# Editing a nanobody against the response regulator RpfG

The target is the cyclic di-GMP phosphodiesterase response regulator RpfG, from Flavobacteriaceae: MNNLSFFLIDDDEIFQFIMKNTIAEISPDIKIKFFSDGEKGMDFLKQNLGAATNLPDIILLDVNMPFMDGWEFLKEYKSLQTQIKKDVNIYLLTSSNNPHDIAMAKEISELSGYLVKPISKEGIKNLITNFPTTKWYNNEF

The starting binder is a 115-residue nanobody (VHH): QVQLQESGGGLVQAGGSLRLSCAASGSISGGAQMTWYRQAPGKQREWVATMEPSGSTFYASSVEGRFTLSRDNAKNTVYLQMNSLKPEDTAVYYCNLYRDDVDYWGQGTQVTVSS

Predicted starting complex, target first:
Amino acid sequence: MNNLSFFLIDDDEIFQFIMKNTIAEISPDIKIKFFSDGEKGMDFLKQNLGAATNLPDIILLDVNMPFMDGWEFLKEYKSLQTQIKKDVNIYLLTSSNNPHDIAMAKEISELSGYLVKPISKEGIKNLITNFPTTKWYNNEF
Amino acid sequence: QVQLQESGGGLVQAGGSLRLSCAASGSISGGAQMTWYRQAPGKQREWVATMEPSGSTFYASSVEGRFTLSRDNAKNTVYLQMNSLKPEDTAVYYCNLYRDDVDYWGQGTQVTVSS
């Protein structure tokens, strides 16, 4: 079965708790690591570039965070991406249906998806089942 | 209610430069997301570039490295510097301001790049 590793980068502790429980219900073997802002998540990635086993398969990235927001994280991730030696799927999570954010997200090659919270258990299962899909076109509704 | 006016379009030869301006009738500080779109004849409107309220900028792959966003909060104006223009950049360019779930659109400015 899948031994996938998730990073959740989101400053909402209630959402972190909900996601921890949801993933545990799907599979106790799936690992999840939590970061309260983009800067902490980015620092961890930079410190672990040579250790693929410490790197995530899937990043769930909140847009609205203090210090380094989700868009700023993606800008820095782009410069780091060539040093990451595995497939990583990044999904932006937000409470916003802003059509301009959707238009922009479709042009960011580092993203695998742009999703509006809340995310159902079935939505999380779909992310796991579709890994490691890198094509954006298969996520259209 | 905010009004937007684009300017700076025109006819230019390939390889040339233009600077588009989007002047707002009200403050663009305080959470405004500023976006440029373009629409060529017979094509759908496409995203060109966005400036987030933080000042961070993002560009479509077709224009990255050639186009640069900037703003002047004192003049409530956003600029799109377009360098190394190509015939496929020919379009009507539209400015959008998005704030508090409300869109404001300019009327557009024509950019024509001759070969």

Numbering is sequential along each chain and follows no antibody scheme.

The site is largely helical. Target His100 is surrounded by binder Tyr37 and Trp105 from the framework and Asn96, Tyr98 and Asp103 from the CDR3 loop. Target Trp71 and Met104 offer a nonpolar surface to the CDR2 loop, with acidic Asp69, Glu72 and Asp101 nearby on the target.

All structures and outcomes here are computed predictions, not measurements. Each step edits the best design so far, called the incumbent, and is compared with it.

## CDR2 and CDR3 against the target helices

Step 1 pairs Thr57Trp with Tyr98Phe. Under these edits, predicted affinity moves sharply downward. In the incumbent, binder Thr57 makes a backbone hydrogen bond with target Lys75, and binder Tyr98 lies against target Asn98, Pro99 and His100. The variant cannot be placed reliably on the target, so contacts cannot show whether the added bulk or the missing hydroxyl is responsible. Both edits are dropped.

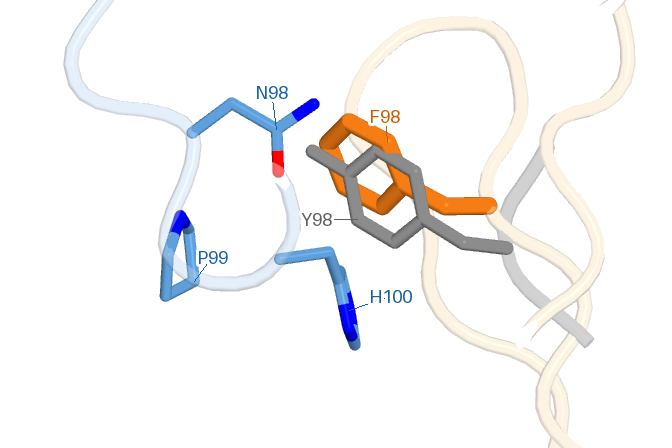
Tyr98Phe beside target Asn98, Pro99 and His100, with the old side chain gray, the new one orange and the target's residues blue. Throughout, dashed lines are the polar contacts of just the one model drawn; the text goes by what most predictions agree on, which may be fewer bonds.

Step 2 makes Ser56His and Phe58Val, which are expected to weaken the complex. Binder His56 reaches target Glu72, Val58 still meets target Trp71 and Met104, and binder Glu52 gains a hydrogen bond to that tryptophan. However, the backbone bond to target Lys75 disappears. That loss, or valine's smaller nonpolar surface, may outweigh the gains. The starting design remains the incumbent.

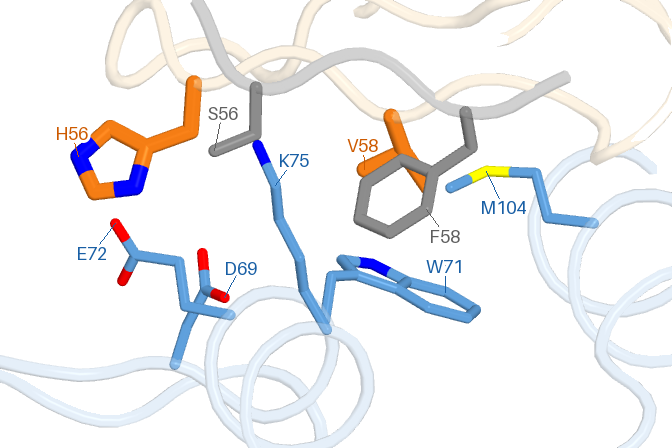
Phe58Val and Ser56His with target Asp69, Trp71, Glu72, Lys75 and Met104.

In step 3, Ser54Arg within CDR2 is predicted to favor binding. The serine has no lasting contact with the target. Arginine forms salt bridges with target Asp69 and Glu72 and a hydrogen bond to the backbone of target Phe67, while binder Glu52 gains a hydrogen bond to target Trp71. A long, positive side chain appears to suit this acidic patch, and the variant becomes the incumbent.

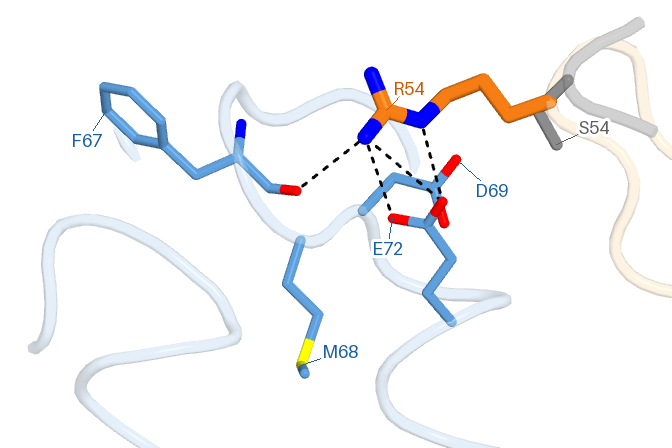
Ser54Arg with target Phe67, Met68, Asp69 and Glu72.

Introducing Phe58Trp in step 4 keeps modelled affinity about the same. Binder Phe58 already rests against target Trp71, Lys75, Met104 and Ile108, and the larger ring adds target Leu74. Phenylalanine seems to cover this mostly nonpolar surface well enough, and it stays.

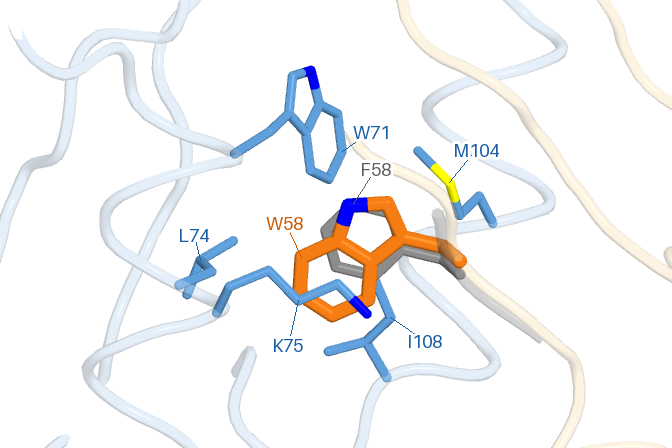
Phe58Trp with target Trp71, Leu74, Lys75, Met104 and Ile108.

The Asp103Tyr variant of step 5 is predicted to bind far worse. Binder Asp103 touches target His100 and hydrogen-bonds to it, whereas the variant yields no dependable model of the complex. A bulky ring in place of the short carboxylate may break that bond or crowd the histidine's other partners. Asp103 is retained.

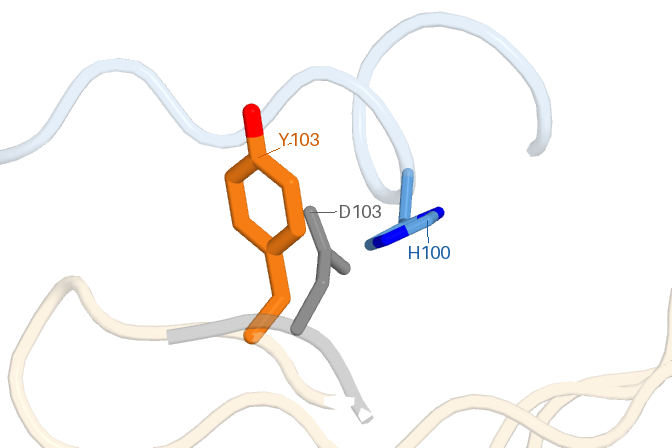
Asp103Tyr beside target His100.

## Around target Trp71, His100 and Asp101

Step 6 combines Glu52Thr and Thr57Leu. Under this pair, computed affinity moves upward. Binder Glu52 hydrogen-bonds to target Trp71 but holds a negative charge close to target Asp101. Threonine gives up the bond, stays against the ring and removes the charge. Binder Leu57 preserves the backbone bond with target Lys75, while binder Gln33 loses its bond to target Asn98. Relief of charge repulsion is a plausible explanation, although neither edit is tested alone. Both are carried forward.

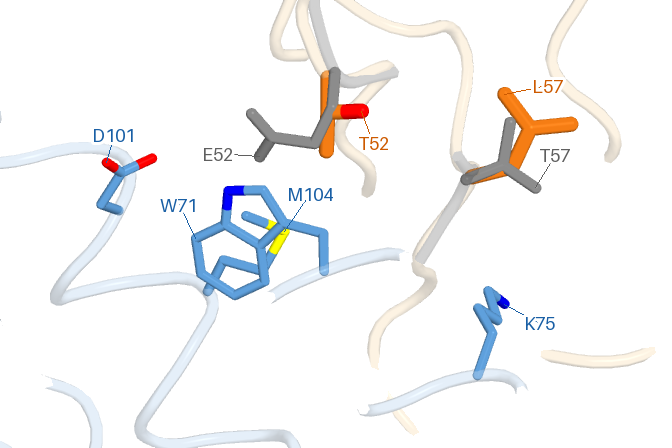
Glu52Thr and Thr57Leu with target Trp71, Lys75, Asp101 and Met104.

Step 7 makes Asn96Lys and Tyr98Phe, which are expected to weaken the complex greatly. Both original residues touch target His100, and binder Asn96 also hydrogen-bonds to it. No trustworthy bound arrangement emerges for the variant. Lysine may fit poorly beside the histidine, but Tyr98Phe also features in step 1 and could contribute. Neither is kept.

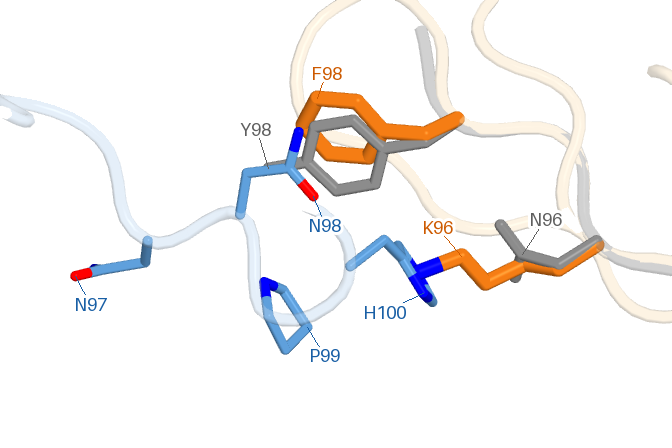
Tyr98Phe and Asn96Lys laid onto the earlier design's pose, with target Asn97, Asn98, Pro99 and His100.

In step 8, Asp101Ser within the binder's CDR3 has a roughly neutral influence on predicted binding. Neither side chain makes a persistent target contact, which probably explains the tolerance. Binder Trp47 loses contact with target Ala103 at little apparent cost. The incumbent is unchanged.

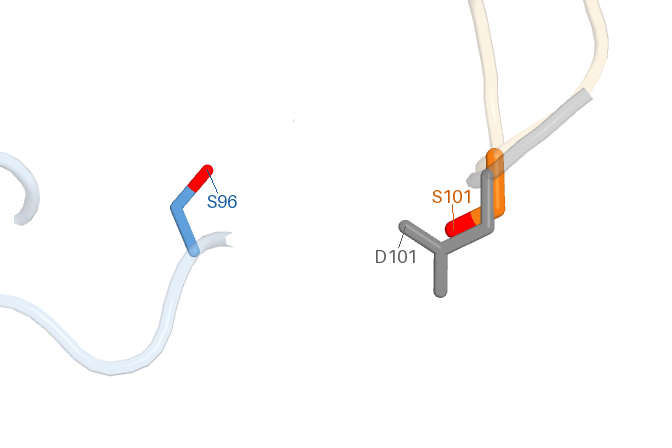
The binder's Asp101Ser edit with target Ser96.

Introducing Thr52Arg and Asp101Asn into the binder in step 9 lowers its predicted affinity steeply. Arg52 keeps the contact with target Trp71 and forms a salt bridge with target Asp101, while binder position 101 stays uninvolved. Binder Tyr98 gains contact with target Pro99, but binder Arg54 no longer lies closely against target Glu72. A second arginine may disturb the first, so a new salt bridge need not be a net gain. Both edits are discarded.

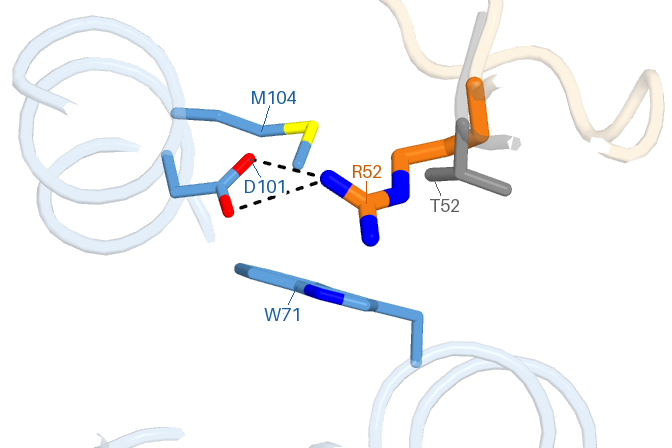
Thr52Arg with target Trp71, Asp101 and Met104.

The variant of step 10, carrying Thr35Val and Thr52Asn, is modelled to bind far worse. Binder position 35 only grazes target His100 with either residue, but Asn52 loses contact with target Trp71. The hydrogen bond from binder Gln33 to target Asp101 also goes, as does some packing by binder Arg54 and Phe58. New contacts from binder Tyr37 and Trp47 apparently fail to compensate. Threonine's branched shape at 52 may help seat the loop, though the edits cannot be separated. The incumbent stands.

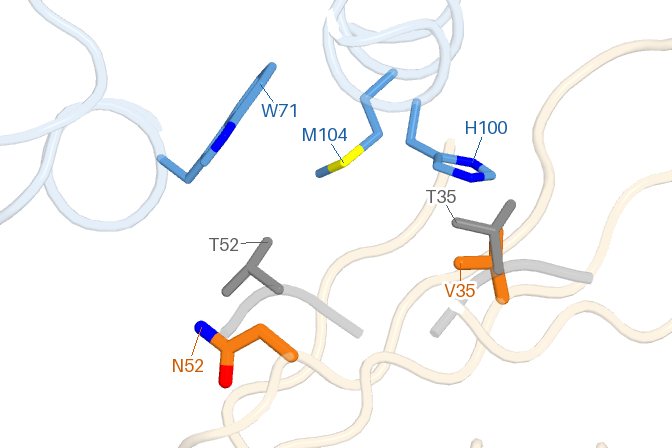
Thr52Asn and Thr35Val with target Trp71, His100 and Met104.

## The binder loops from target His100 to Lys75

Step 11 makes Ser56Asn. Under this edit, predicted affinity moves far downward. Serine brushes target Trp71 and Glu72, and asparagine makes similarly faint contact with target Asp69, Glu72 and Lys75. These contacts do not explain so large a loss. The edit is dropped.

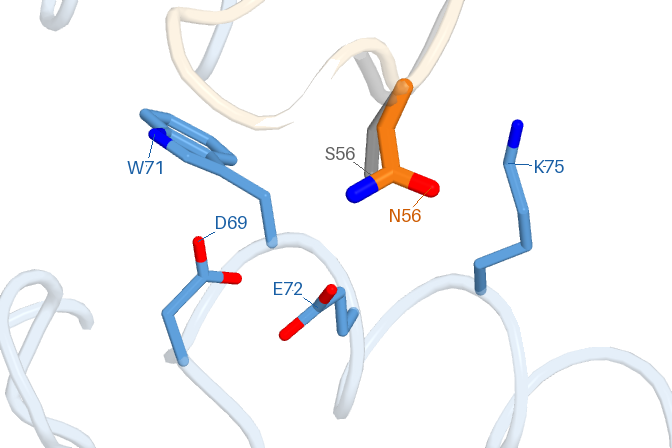
Ser56Asn with target Asp69, Trp71, Glu72 and Lys75.

Step 12 joins Thr52Arg to Tyr98Trp, a pair expected to weaken the complex severely. Binder Trp98 adds target Pro99 to the tyrosine's contacts, and Arg52 again forms a salt bridge with target Asp101. Binder Arg54, however, loses its packing against target Asp69 and Glu72. The resemblance to step 9 casts suspicion on Arg52 without isolating it. Neither edit is retained.

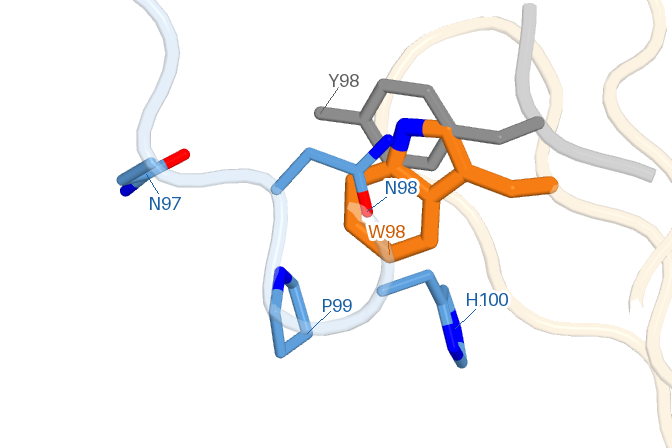
Tyr98Trp with target Asn97, Asn98, Pro99 and His100.

In step 13, Thr35Lys and Asp101Ser within the binder's loops are predicted to disfavor binding strongly. The variant's position on the target is uncertain. Because Asp101Ser alone is about neutral, the lysine is the likelier cause. Binder Thr35 sits just at the edge of target His100, where a long, charged side chain may lack room. Both edits are dropped.

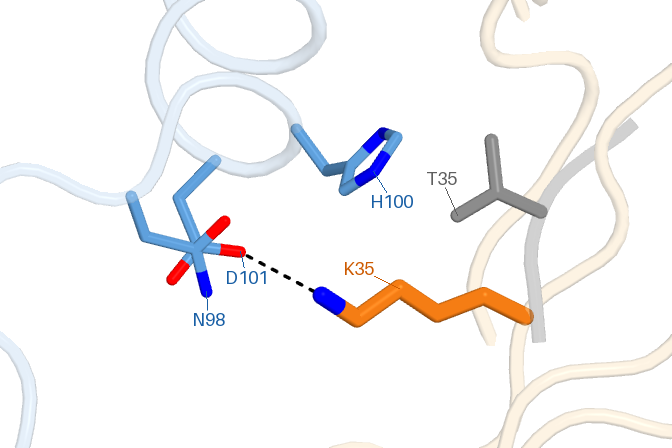
Thr35Lys with target Asn98, His100 and Asp101.

Introducing Leu57Gln in step 14 leaves computed affinity essentially level. Both residues make the backbone hydrogen bond with target Lys75, an interaction that probably depends little on which of these side chains is present. Leu57 stays.

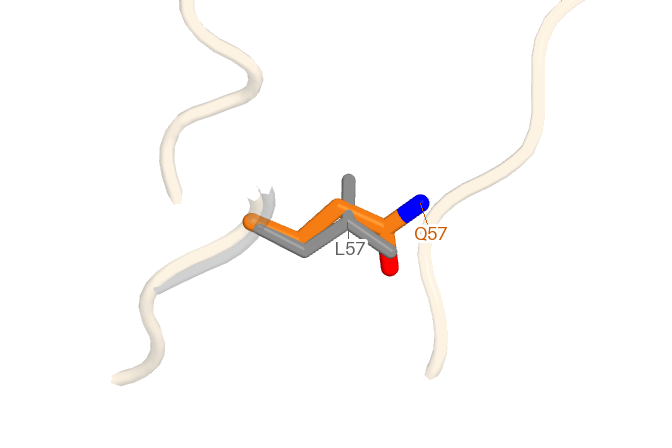
Leu57Gln, with no target residue close enough to be drawn.

The variant of step 15, carrying Pro53Lys and Ser56Thr, is predicted to bind better. Binder Pro53 has no stable target partner, whereas lysine hydrogen-bonds to target Asn64. Threonine adds a methyl group to serine and settles against target Trp71 and Lys75, replacing glancing contacts. Either the longer reach or the closer fit could supply the gain. Both edits enter the incumbent.

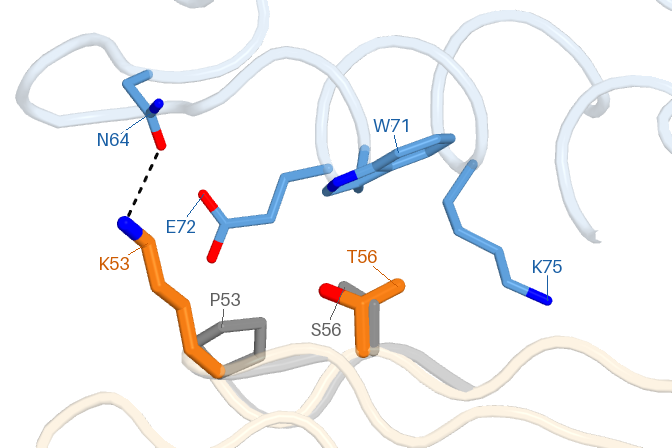
Ser56Thr and Pro53Lys with target Asn64, Trp71, Glu72 and Lys75.

## The whole interface

The best design carries Glu52Thr, Pro53Lys, Ser54Arg, Ser56Thr and Thr57Leu, all in CDR2. It is predicted to bind far better than the start, and its interface is modelled with confidence.

Its sequence is: QVQLQESGGGLVQAGGSLRLSCAASGSISGGAQMTWYRQAPGKQREWVATMTKRGTLFYASSVEGRFTLSRDNAKNTVYLQMNSLKPEDTAVYYCNLYRDDVDYWGQGTQVTVSS

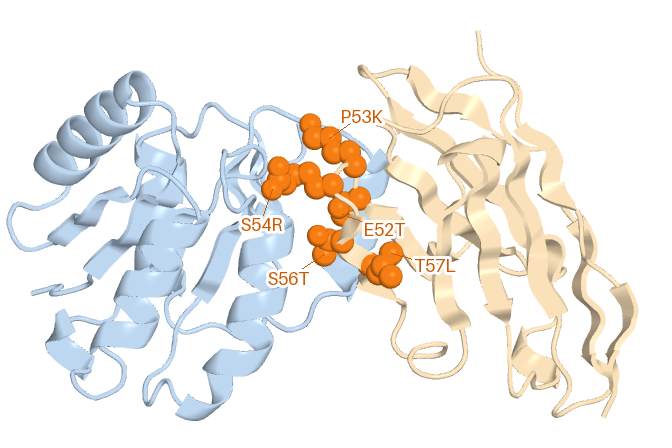
The whole final complex, with the target pale blue, the binder pale orange and the side chains that differ from the start as orange spheres.

Around target His100, the predictions favor preserving the binder's original residues: Tyr37, Asn96 and Asp103 for hydrogen bonds, and aromatic Tyr98 and Trp105 for packing. Every variant altering binder position 35, 96, 98 or 103 fares far worse, although only Asp103Tyr is tested alone. Nearby, binder Gln33 supplies a polar partner for target Asp101.

Across target Trp71 and Met104, the favored design uses binder Trp47 and Thr50, an aromatic ring at 58, and compact, uncharged threonines at 52 and 56. Binder position 57 contributes a backbone bond and accepts leucine or glutamine. Long side chains serve at the edge, where binder Arg54, the only gain traced to a single edit, pairs with target Asp69 and Glu72, and binder Lys53 reaches target Asn64.

The predictions argue against asparagine at binder position 56 and against added bulk around target His100. Less certainly, because the evidence comes from paired edits, they also disfavor arginine or asparagine at binder position 52 and valine at 58.